Student: The target is a Trm112 family protein from a Nitrosopumilales archaeon: MRRSMLDILACPIDKYYPLELIEIDTAEDKIIKENVIKEGILFCSQCSRFYPIIEEIPVMLPDELRDKEKDIQFLQKWQEKIPSKIIKNGNPWHL

The starting antibody Fv, numbered sequentially along each chain, is: VH: QVQLVESGGGLIQPGGSLRLSCAASGFTFRLYFMSWVRQAPGKGLEWVSVIYFFAITYYADSVKGRFTISRDNSKNTLYLQMNSLRAEDTAVYYCARFDDDVLGLAYWGQGTLVTVSS VL: QSALTQPPSASGSPGQSVTISCTGTSSDPVLFKYLSWYQQHPGKAPKLMIYEASYRPSGVPDRFSGSKSGNTASLTVSGLQAEDEADYYCSSFNRGLQGVVFGGGTKLTVL

Predicted starting complex, target first:
């Protein structure tokens, strides 16, 4: 995900803007000559929903289409880099 | 090279249903937002809908509740399901790729005509 | 109502410059940061001519230029040629819709 996407993305549930970006793993994309977020989180401060960024793609889905097991595994994998407000109190689920 | 090819347009009566398809090639389809834009004969461009990487969708008010955008990333295909069609839905429908490097519609298909008439 | 307003027509003679305006009524800060211009010839798909108010995609002639000031963006076509006769649309992102908005279009006539 490119950082410029923060200018346009809103929470898919409540349309809150801007989303908070938590960067976990970044790299330079040699084609576009910009840093991209490989792994991270988009967080809505209004509804406390988090949206994992996996392999550059934010998992922006409504709750009923989310995969709880994959989301929990993501939080466990990166727990030391994820703020406690997401780890302890994030929606739709948390650790 | 990027290609977008629309299909499924035609003549339909008011109240009818029609499904448009857009075949995409020359790029990694799942990494892009996709959009439908329409143009009534002799009129300007009107944005219809956008779909994000998977299933997050937004619609223009004029089509909300009647049209459904969807995509199949395994087939590199974008869809527009149009229900409860009205005469004012008569237009050329374009498939377009939203590029995040320009934050705009950099690539367009050639369009498919939908005519809603008795 | 459209958030972007264009004059319905513009004209100029070959070799002259013509400027087409696009005026916004929105206070959204992204409206003019990500403003684009599209050219459309009859029976053809629109072509992206300008993005981010002033940048040209590869393959667009440098006689097409974009600028912005306040709530107005401008497309200038210098060295006007017969093939520049087309419809021109400004466009931007509308955060409230999470989608694209278009101006009403300007028909450019080469005299």
């Amino acid at each position: 995900m490119r950082r410029s996407m923060l200018d346009i993305l809103a929470c898919p549930i409540d349309k809150y803007y801007p989303l908070e970006l938590i960067e976990i793993d970044t790299a330079e994309d040699k084609i576009i000559k910009e840093n991209v977020i490989k792994e991270g989180i988009l967080f809505c401060s209004q509804c406390s929903r988090f949206y994992p960024i996996i392999e550059e793609i934010p998992v922006m889905l409504p709750d009923e289409l989310r995969d709880k097991e994959k989301d929990i595994q993501f939080l466990q994998k990166w727990q030391e880099k994820i703020p406690s407000k997401i780890i302890k109190n994030g929606n739709p689920w948390h650790l | 090279q990027v290609q977008l090819v629309e299909s499924g347009g035609g003549l339909i009566q008011p109240g009818g249903s029609l499904r448009l398809s857009c075949a995409a090639s020359g790029f990694t389809f799942r990494l892009y937002f996709m959009s439908w834009v329409r143009q009534a004969p002799g009129k300007g461009l009107e944005w219809v809908s956008v779909i994000y990487f998977f299933a997050i969708t937004y619609y223009a008010d004029s089509v909300k509740g009647r049209f459904t955008i969807s995509r199949d990333n395994s087939k590199n295909t974008l869809y527009l399901q149009m229900n409860s069609l009205r005469a004012e839905d008569t237009a050329v429908y374009y498939c377009a790729r939203f590029d995040d490097d320009v934050l705009g519609l950099a690539y367009w298909g050639q369009g498919t005509l939908v005519t809603v008439s008795s | 109502q459209s958030a972007l307003t264009q004059p319905p027509s513009a004209s100029g003679s070959p070799g002259q410059s013509v400027t087409i305006s696009c005026t916004g009524t929105s206070s959204d800060p992204v409206l003019f940061k990500y403003l684009s211009w599209y050219q459309q010839h009859p029976g053809k798909a629109p072509k992206l001519m300008i993005y981010e108010a002033s940048y040209r995609p590869s393959g667009v002639p440098d006689r097409f230029s974009g600028s912005k000031s306040g709530n107005t963006a401008s497309l200038t076509v210098s060295g006007l040629q017969a093939e520049d006769e087309a419809d021109y649309y400004c466009s931007s992102f509308n955060r409230g819709l999470q989608g694209v908005v278009f101006g009403g279009g300007t028909k450019l006539t080469v005299l």

Tutor: All structures and binding outcomes here are computed predictions, not laboratory measurements.

Student: Heavy-chain I56, in CDR-H2, lies against target P12, M60 and L61. What does I56V do?

Tutor: Predicted binding hardly changes, so we keep the starting design. Valine holds on to P12 alone. It is shorter but still branched and nonpolar, which may be enough here.

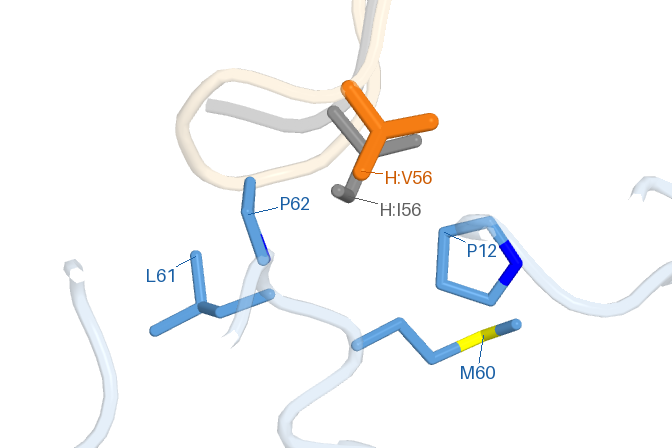
Heavy-chain I56V beside target P12, M60, L61 and P62, with the old side chain gray, the new one orange and target residues blue. In every panel, a dashed line is a polar contact in that particular model; some don't hold up in repeat predictions, and the text doesn't count them.

Student: Heavy-chain F33, in CDR-H1, contacts target M5 and L9. What about F33G?

Tutor: That swap is predicted to impair binding and is dropped. The mutant has no reliable pose to inspect, but removing the ring probably leaves those hydrophobic residues uncovered.

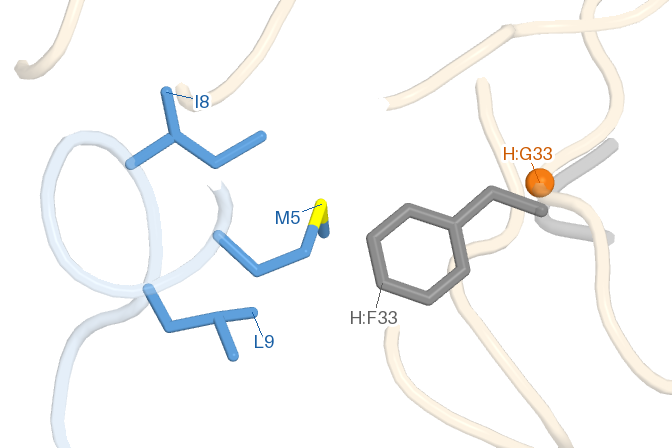
Heavy-chain F33G with target M5, I8 and L9.

Student: Light-chain V100, in CDR-L3, has no consistent target contact. And V100W?

Tutor: It is predicted to improve binding, making this the best design so far. Tryptophan only grazes target I8, while light-chain R95 trades its hydrogen bond to target Y17 for one to the I8 backbone. The benefit may be indirect, through the loop's shape.

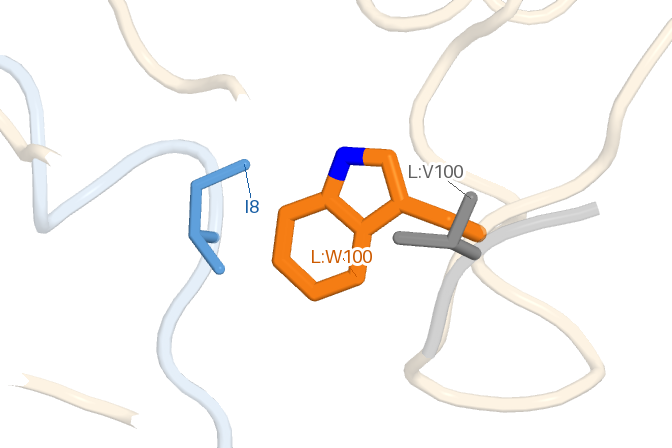
Light-chain V100W near target I8.

Student: Heavy-chain D100, in CDR-H3, rests on target R2 and M5. How does D100E fare?

Tutor: The prediction is improved binding, and the swap joins the best design so far. Glutamate keeps the M5 contact and hydrogen-bonds to the R2 backbone. Its extra methylene probably gives the same charge a better reach.

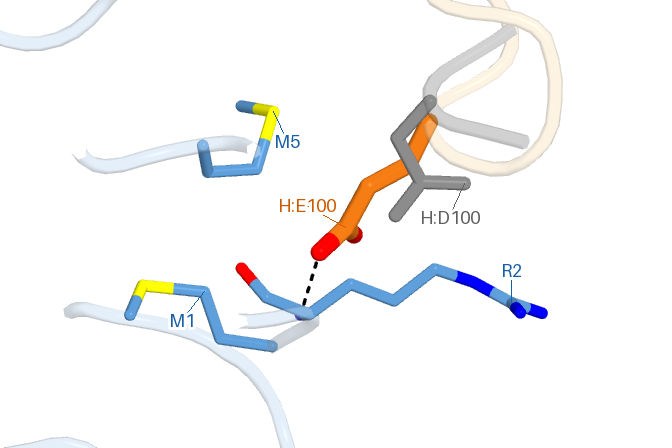
Heavy-chain D100E with target M1, R2 and M5.

Student: Heavy-chain F54, in CDR-H2, touches target I57 and L61, and heavy-chain L103, in CDR-H3, touches target S4. What if we combine F54Y and L103Y?

Tutor: Together they are predicted to impair binding severely, and neither is kept. Y103 hydrogen-bonds to S4 and reaches target I8, but Y54 loses L61, and heavy-chain Y52 loses target M60. A hydroxyl may suit the nonpolar patch at 54 poorly, or a ring may crowd 103; the pair cannot tell us which.

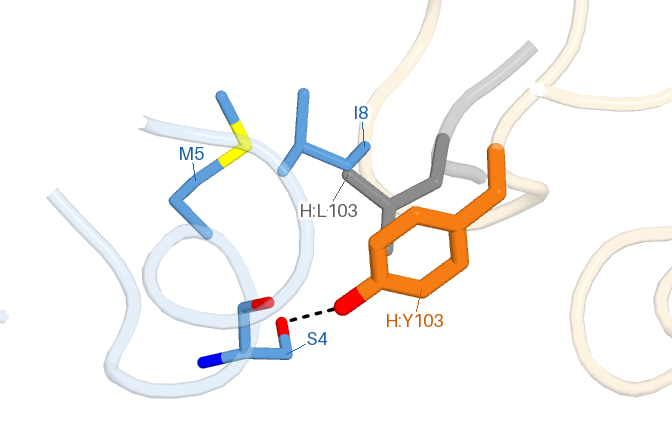
Heavy-chain L103Y with target S4, M5 and I8.

Student: In CDR-H2, heavy-chain Y52 contacts target L9 and M60, while heavy-chain A55 brushes target L61 and L65. What about Y52Q with A55G?

Tutor: Binding is predicted to stay about level, so the best design so far stands. Q52 only skims L9 and M60, and G55 makes no lasting contact. Heavy-chain F54 gains target V59, but heavy-chain I56 loses L61, and light-chain R95 and Q98 lose their bonds to the target I8 backbone. The ring at 52 seems dispensable.

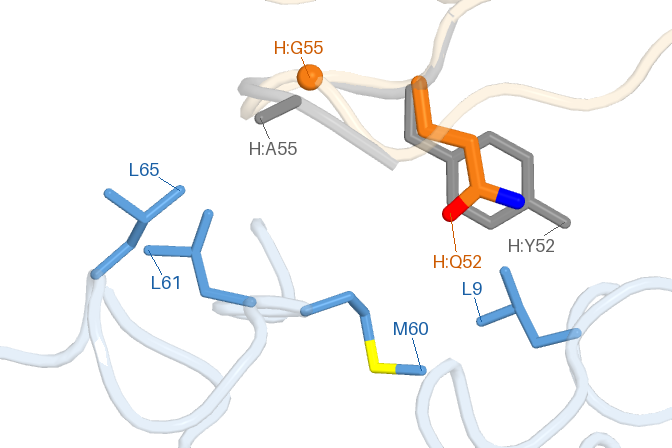
Heavy-chain Y52Q and A55G with target L9, M60, L61 and L65.

Student: Heavy-chain I56 still meets target P12, M60 and L61. What does I56V do in this background?

Tutor: Again, predicted binding is much the same, and isoleucine stays. Valine now retains both P12 and M60, and light-chain R95 settles against target I8. The site appears to tolerate a slightly smaller hydrophobe.

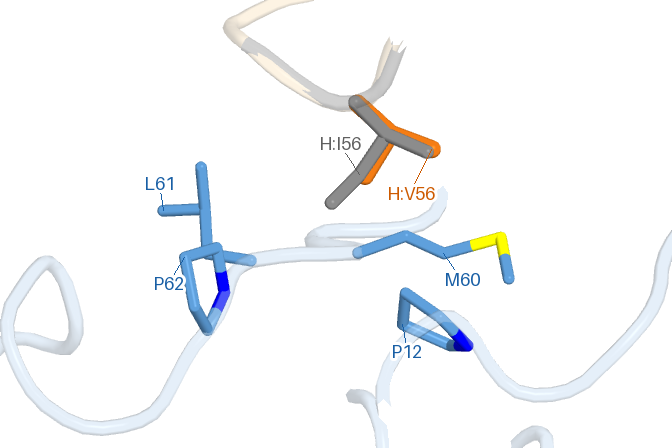
Heavy-chain I56V with target P12, M60, L61 and P62.

Student: Light-chain Q98, in CDR-L3, hydrogen-bonds to the target I8 backbone. What happens with Q98M?

Tutor: This mutant is predicted to impair binding, so glutamine remains. Methionine touches target L9, A10 and Y17, but cannot donate that hydrogen bond. Light-chain R95 loses its I8 bond too, and heavy-chain Y52 and I56 lose target M60 and L61, respectively. The new packing apparently cannot replace a polar anchor.

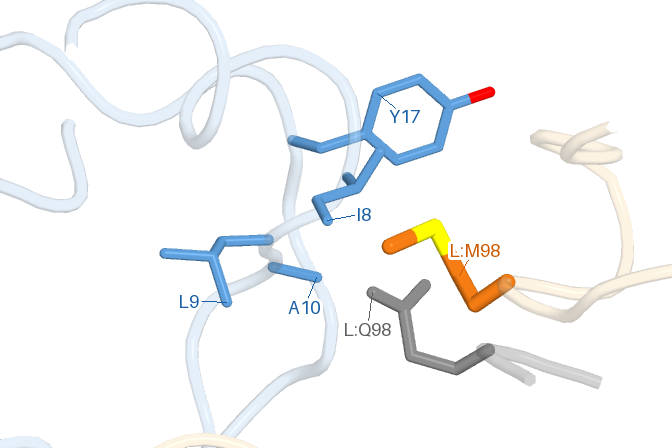
Light-chain Q98M with target I8, L9, A10 and Y17.

Student: Heavy-chain F98, in CDR-H3, sits against target M5, and light-chain F93, in CDR-L3, against target I8. Suppose we pair heavy-chain F98L with light-chain F93W?

Tutor: No real change in binding is predicted, and both are set aside. L98 has no stable target contact, while W93 keeps I8. Heavy-chain Y52 gains target M5 and I8, and heavy-chain F53 gains M5, but heavy-chain F33 and Y52 lose target L9, and heavy-chain L31 loses target I57. Gains and losses may cancel.

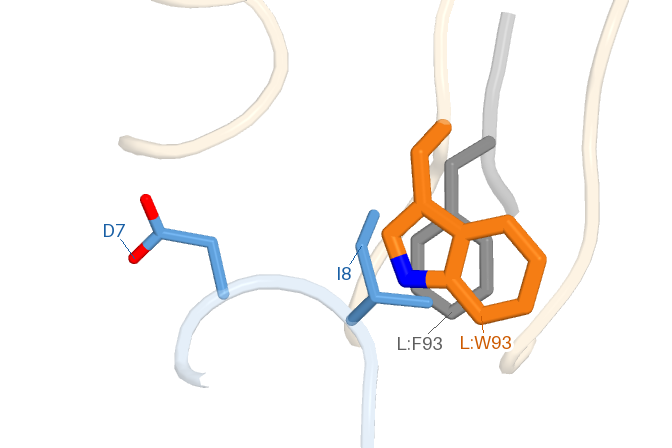
Light-chain F93W with target D7 and I8.

Student: Heavy-chain Y52 contacts target L9 and M60, and heavy-chain L103 contacts target S4. What about Y52E with L103M?

Tutor: The pair is predicted to improve binding and becomes part of the best design so far. E52 makes only glancing contact with L9 and M60, while M103 spans target S4, M5 and I8. Heavy-chain F54 adds target V59, and heavy-chain F98 adds I8. Flexible methionine plausibly fits this helix well, though neither swap is tested alone.

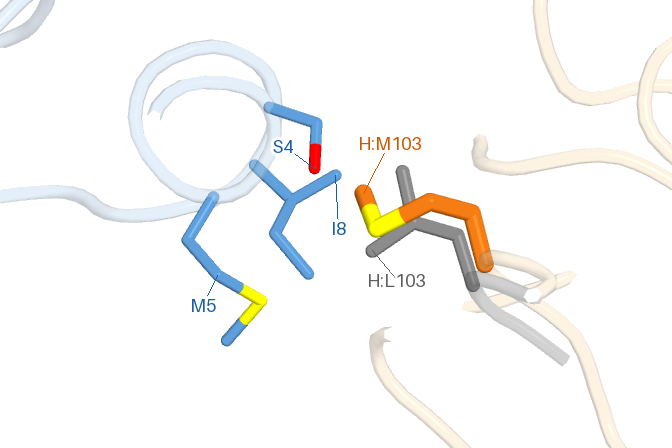
Heavy-chain L103M with target S4, M5 and I8.

Student: Heavy-chain I56 covers target P12, M60 and L61. Heavy-chain E100 touches target R2 and M5 and bonds to the R2 backbone. What do I56H and E100D do together?

Tutor: They are predicted to impair binding sharply and are discarded. H56 keeps only P12. D100 retains M5 and forms a salt bridge with R2, but loses the bond to its backbone. Undoing the earlier glutamate gain probably hurts, and polar histidine may add to the cost.

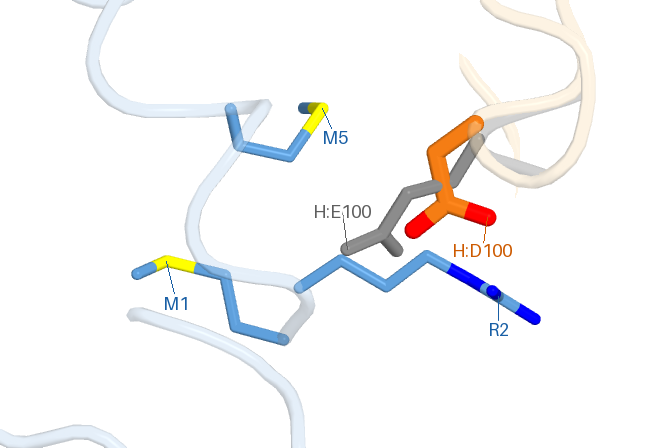
Heavy-chain E100D with target M1, R2 and M5.

Student: Heavy-chain F54 now lies on target I57, V59 and L61. And F54S?

Tutor: Serine is predicted to impair binding, so phenylalanine stays. S54 just brushes target M60 and L61. A small polar side chain likely cannot cover this hydrophobic patch.

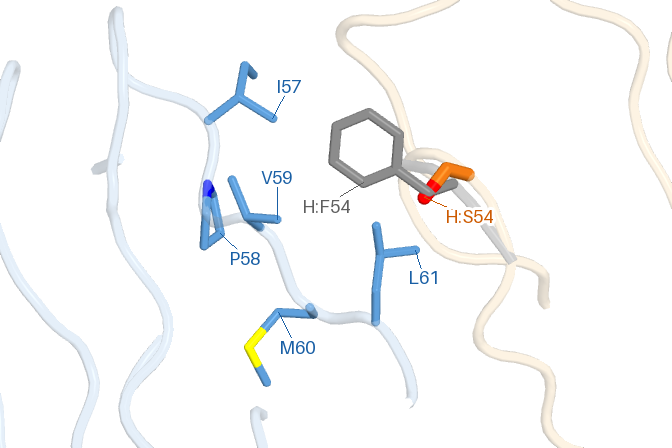
Heavy-chain F54S with target I57, P58, V59, M60 and L61.

Student: Take heavy-chain I56, on target P12, M60 and L61, and heavy-chain E100, on target R2 and M5. What about I56S with E100S?

Tutor: We expect this mutant to impair binding, and it is not kept. S56 scarcely reaches P12 and M60, and S100 keeps M5 but loses R2. Lost nonpolar packing and a lost hydrogen bond could each contribute.

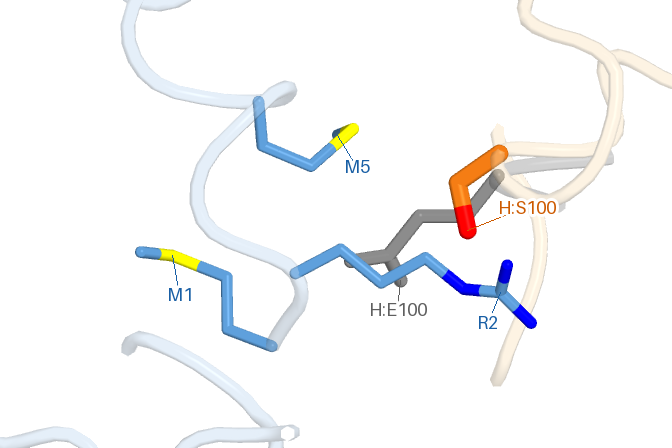
Heavy-chain E100S with target M1, R2 and M5.

Student: Heavy-chain F98 now contacts target M5 and I8. What does F98L do alone?

Tutor: By itself it is predicted to impair binding, so F98 remains. Leucine only grazes I8, although heavy-chain D101 gains contact with target R2. The larger ring probably fills this space better. The earlier neutral mutant had a different background and also carried light-chain F93W, either of which could have masked the cost.

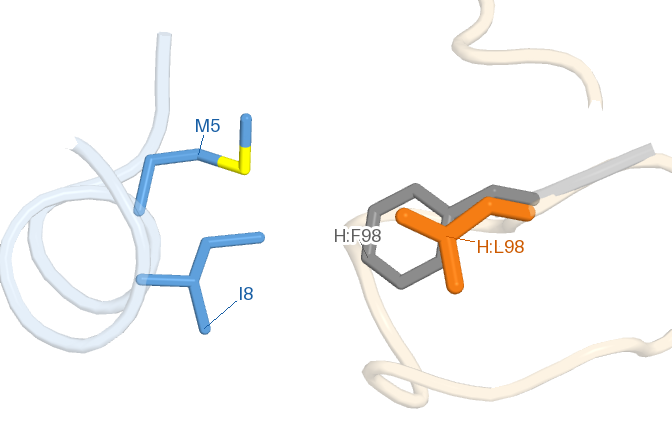
Heavy-chain F98L with target M5 and I8.

Student: Heavy-chain G104, in CDR-H3, has no regular target contact. Light-chain Y34, in CDR-L1, leans on target D7 and hydrogen-bonds to it. How about G104A with Y34N?

Tutor: This combination is predicted to improve binding, and both enter the best design so far. A104 still makes no regular contact, and N34 keeps the D7 hydrogen bond without the packing. Light-chain K33 now packs against D7, light-chain E52 forms a salt bridge with target R2, and heavy-chain F33 reaches target I8. Asparagine may make room for this fit, or alanine may steady the loop; their shares are unknown.

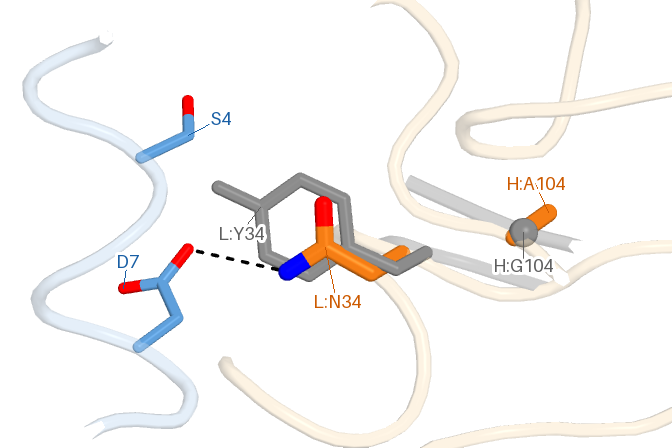
Light-chain Y34N and heavy-chain G104A with target S4 and D7.

Student: Heavy-chain D101, in CDR-H3, hydrogen-bonds to target R2 through its own backbone. What does D101S do?

Tutor: Predicted binding is essentially unchanged, and aspartate stays. Serine makes the same backbone bond, which probably explains why the side chain matters little.

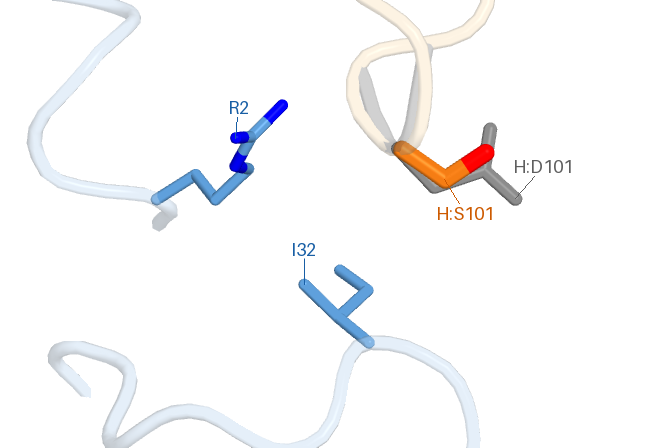
Heavy-chain D101S with target R2 and I32.

Student: Heavy-chain D101 has that bond to target R2, and neighbouring heavy-chain V102 lightly touches R2. What about D101Y with V102T?

Tutor: The mutant is predicted neither to improve nor to impair binding appreciably, so it is left out. Y101 preserves the backbone bond and reaches target I31 and I32, while T102 still only brushes R2. The added contacts bring no evident benefit.

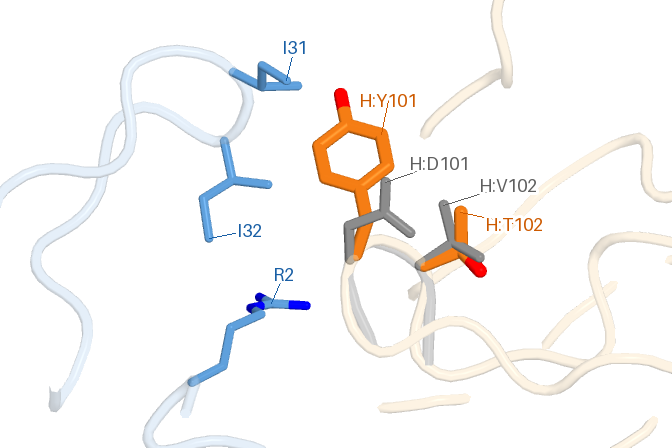
Heavy-chain D101Y and V102T with target R2, I31 and I32.

Student: Which design is best overall?

Tutor: The one carrying heavy-chain Y52E, D100E, L103M and G104A with light-chain Y34N and V100W. It has a confidently modelled interface and is predicted to bind far better than the start: VH: QVQLVESGGGLIQPGGSLRLSCAASGFTFRLYFMSWVRQAPGKGLEWVSVIEFFAITYYADSVKGRFTISRDNSKNTLYLQMNSLRAEDTAVYYCARFDEDVMALAYWGQGTLVTVSS VL: QSALTQPPSASGSPGQSVTISCTGTSSDPVLFKNLSWYQQHPGKAPKLMIYEASYRPSGVPDRFSGSKSGNTASLTVSGLQAEDEADYYCSSFNRGLQGWVFGGGTKLTVL

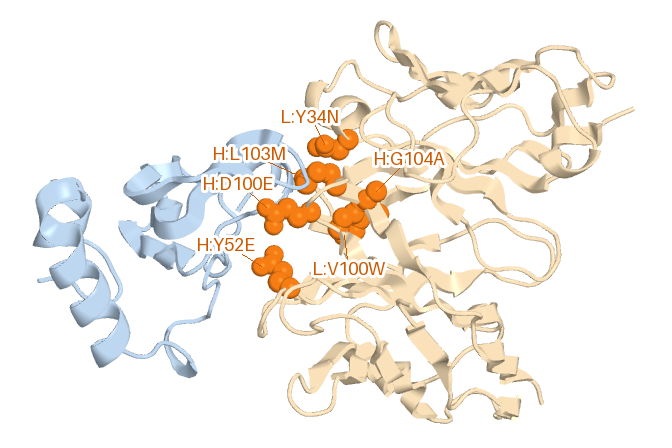
The whole final complex, with the target pale blue, the binder pale orange and side chains that differ from the start as orange spheres.

Student: So what does this target want from a binder?

Tutor: The predictions favor nonpolar cover for two areas. Around target M5, I8 and L9, that means aromatic rings at heavy-chain 33 and 98, accompanied by heavy-chain M103 and light-chain F93. Across target P12 and I57 to L61, it means phenylalanine at heavy-chain 54 and isoleucine or valine at heavy-chain 56, with heavy-chain L31 and F53 alongside.

They also favor well-placed polar partners. Heavy-chain E100 reaches the target R2 backbone, and light-chain E52 pairs with that residue's charge. Light-chain K33 and N34 meet target D7, while light-chain R95 and Q98 bond to the target backbone around I8. Tryptophan is preferred at light-chain 100, perhaps indirectly, and heavy-chain 101 accepts varied side chains.

The predictions argue against shrinking the rings at heavy-chain 33, 54 and 98, or trading the hydrogen bond of light-chain Q98 for nonpolar packing. On the evidence of paired swaps, they also discourage a polar residue at heavy-chain 56 combined with a shorter one at heavy-chain 100, and tyrosines at both heavy-chain 54 and 103.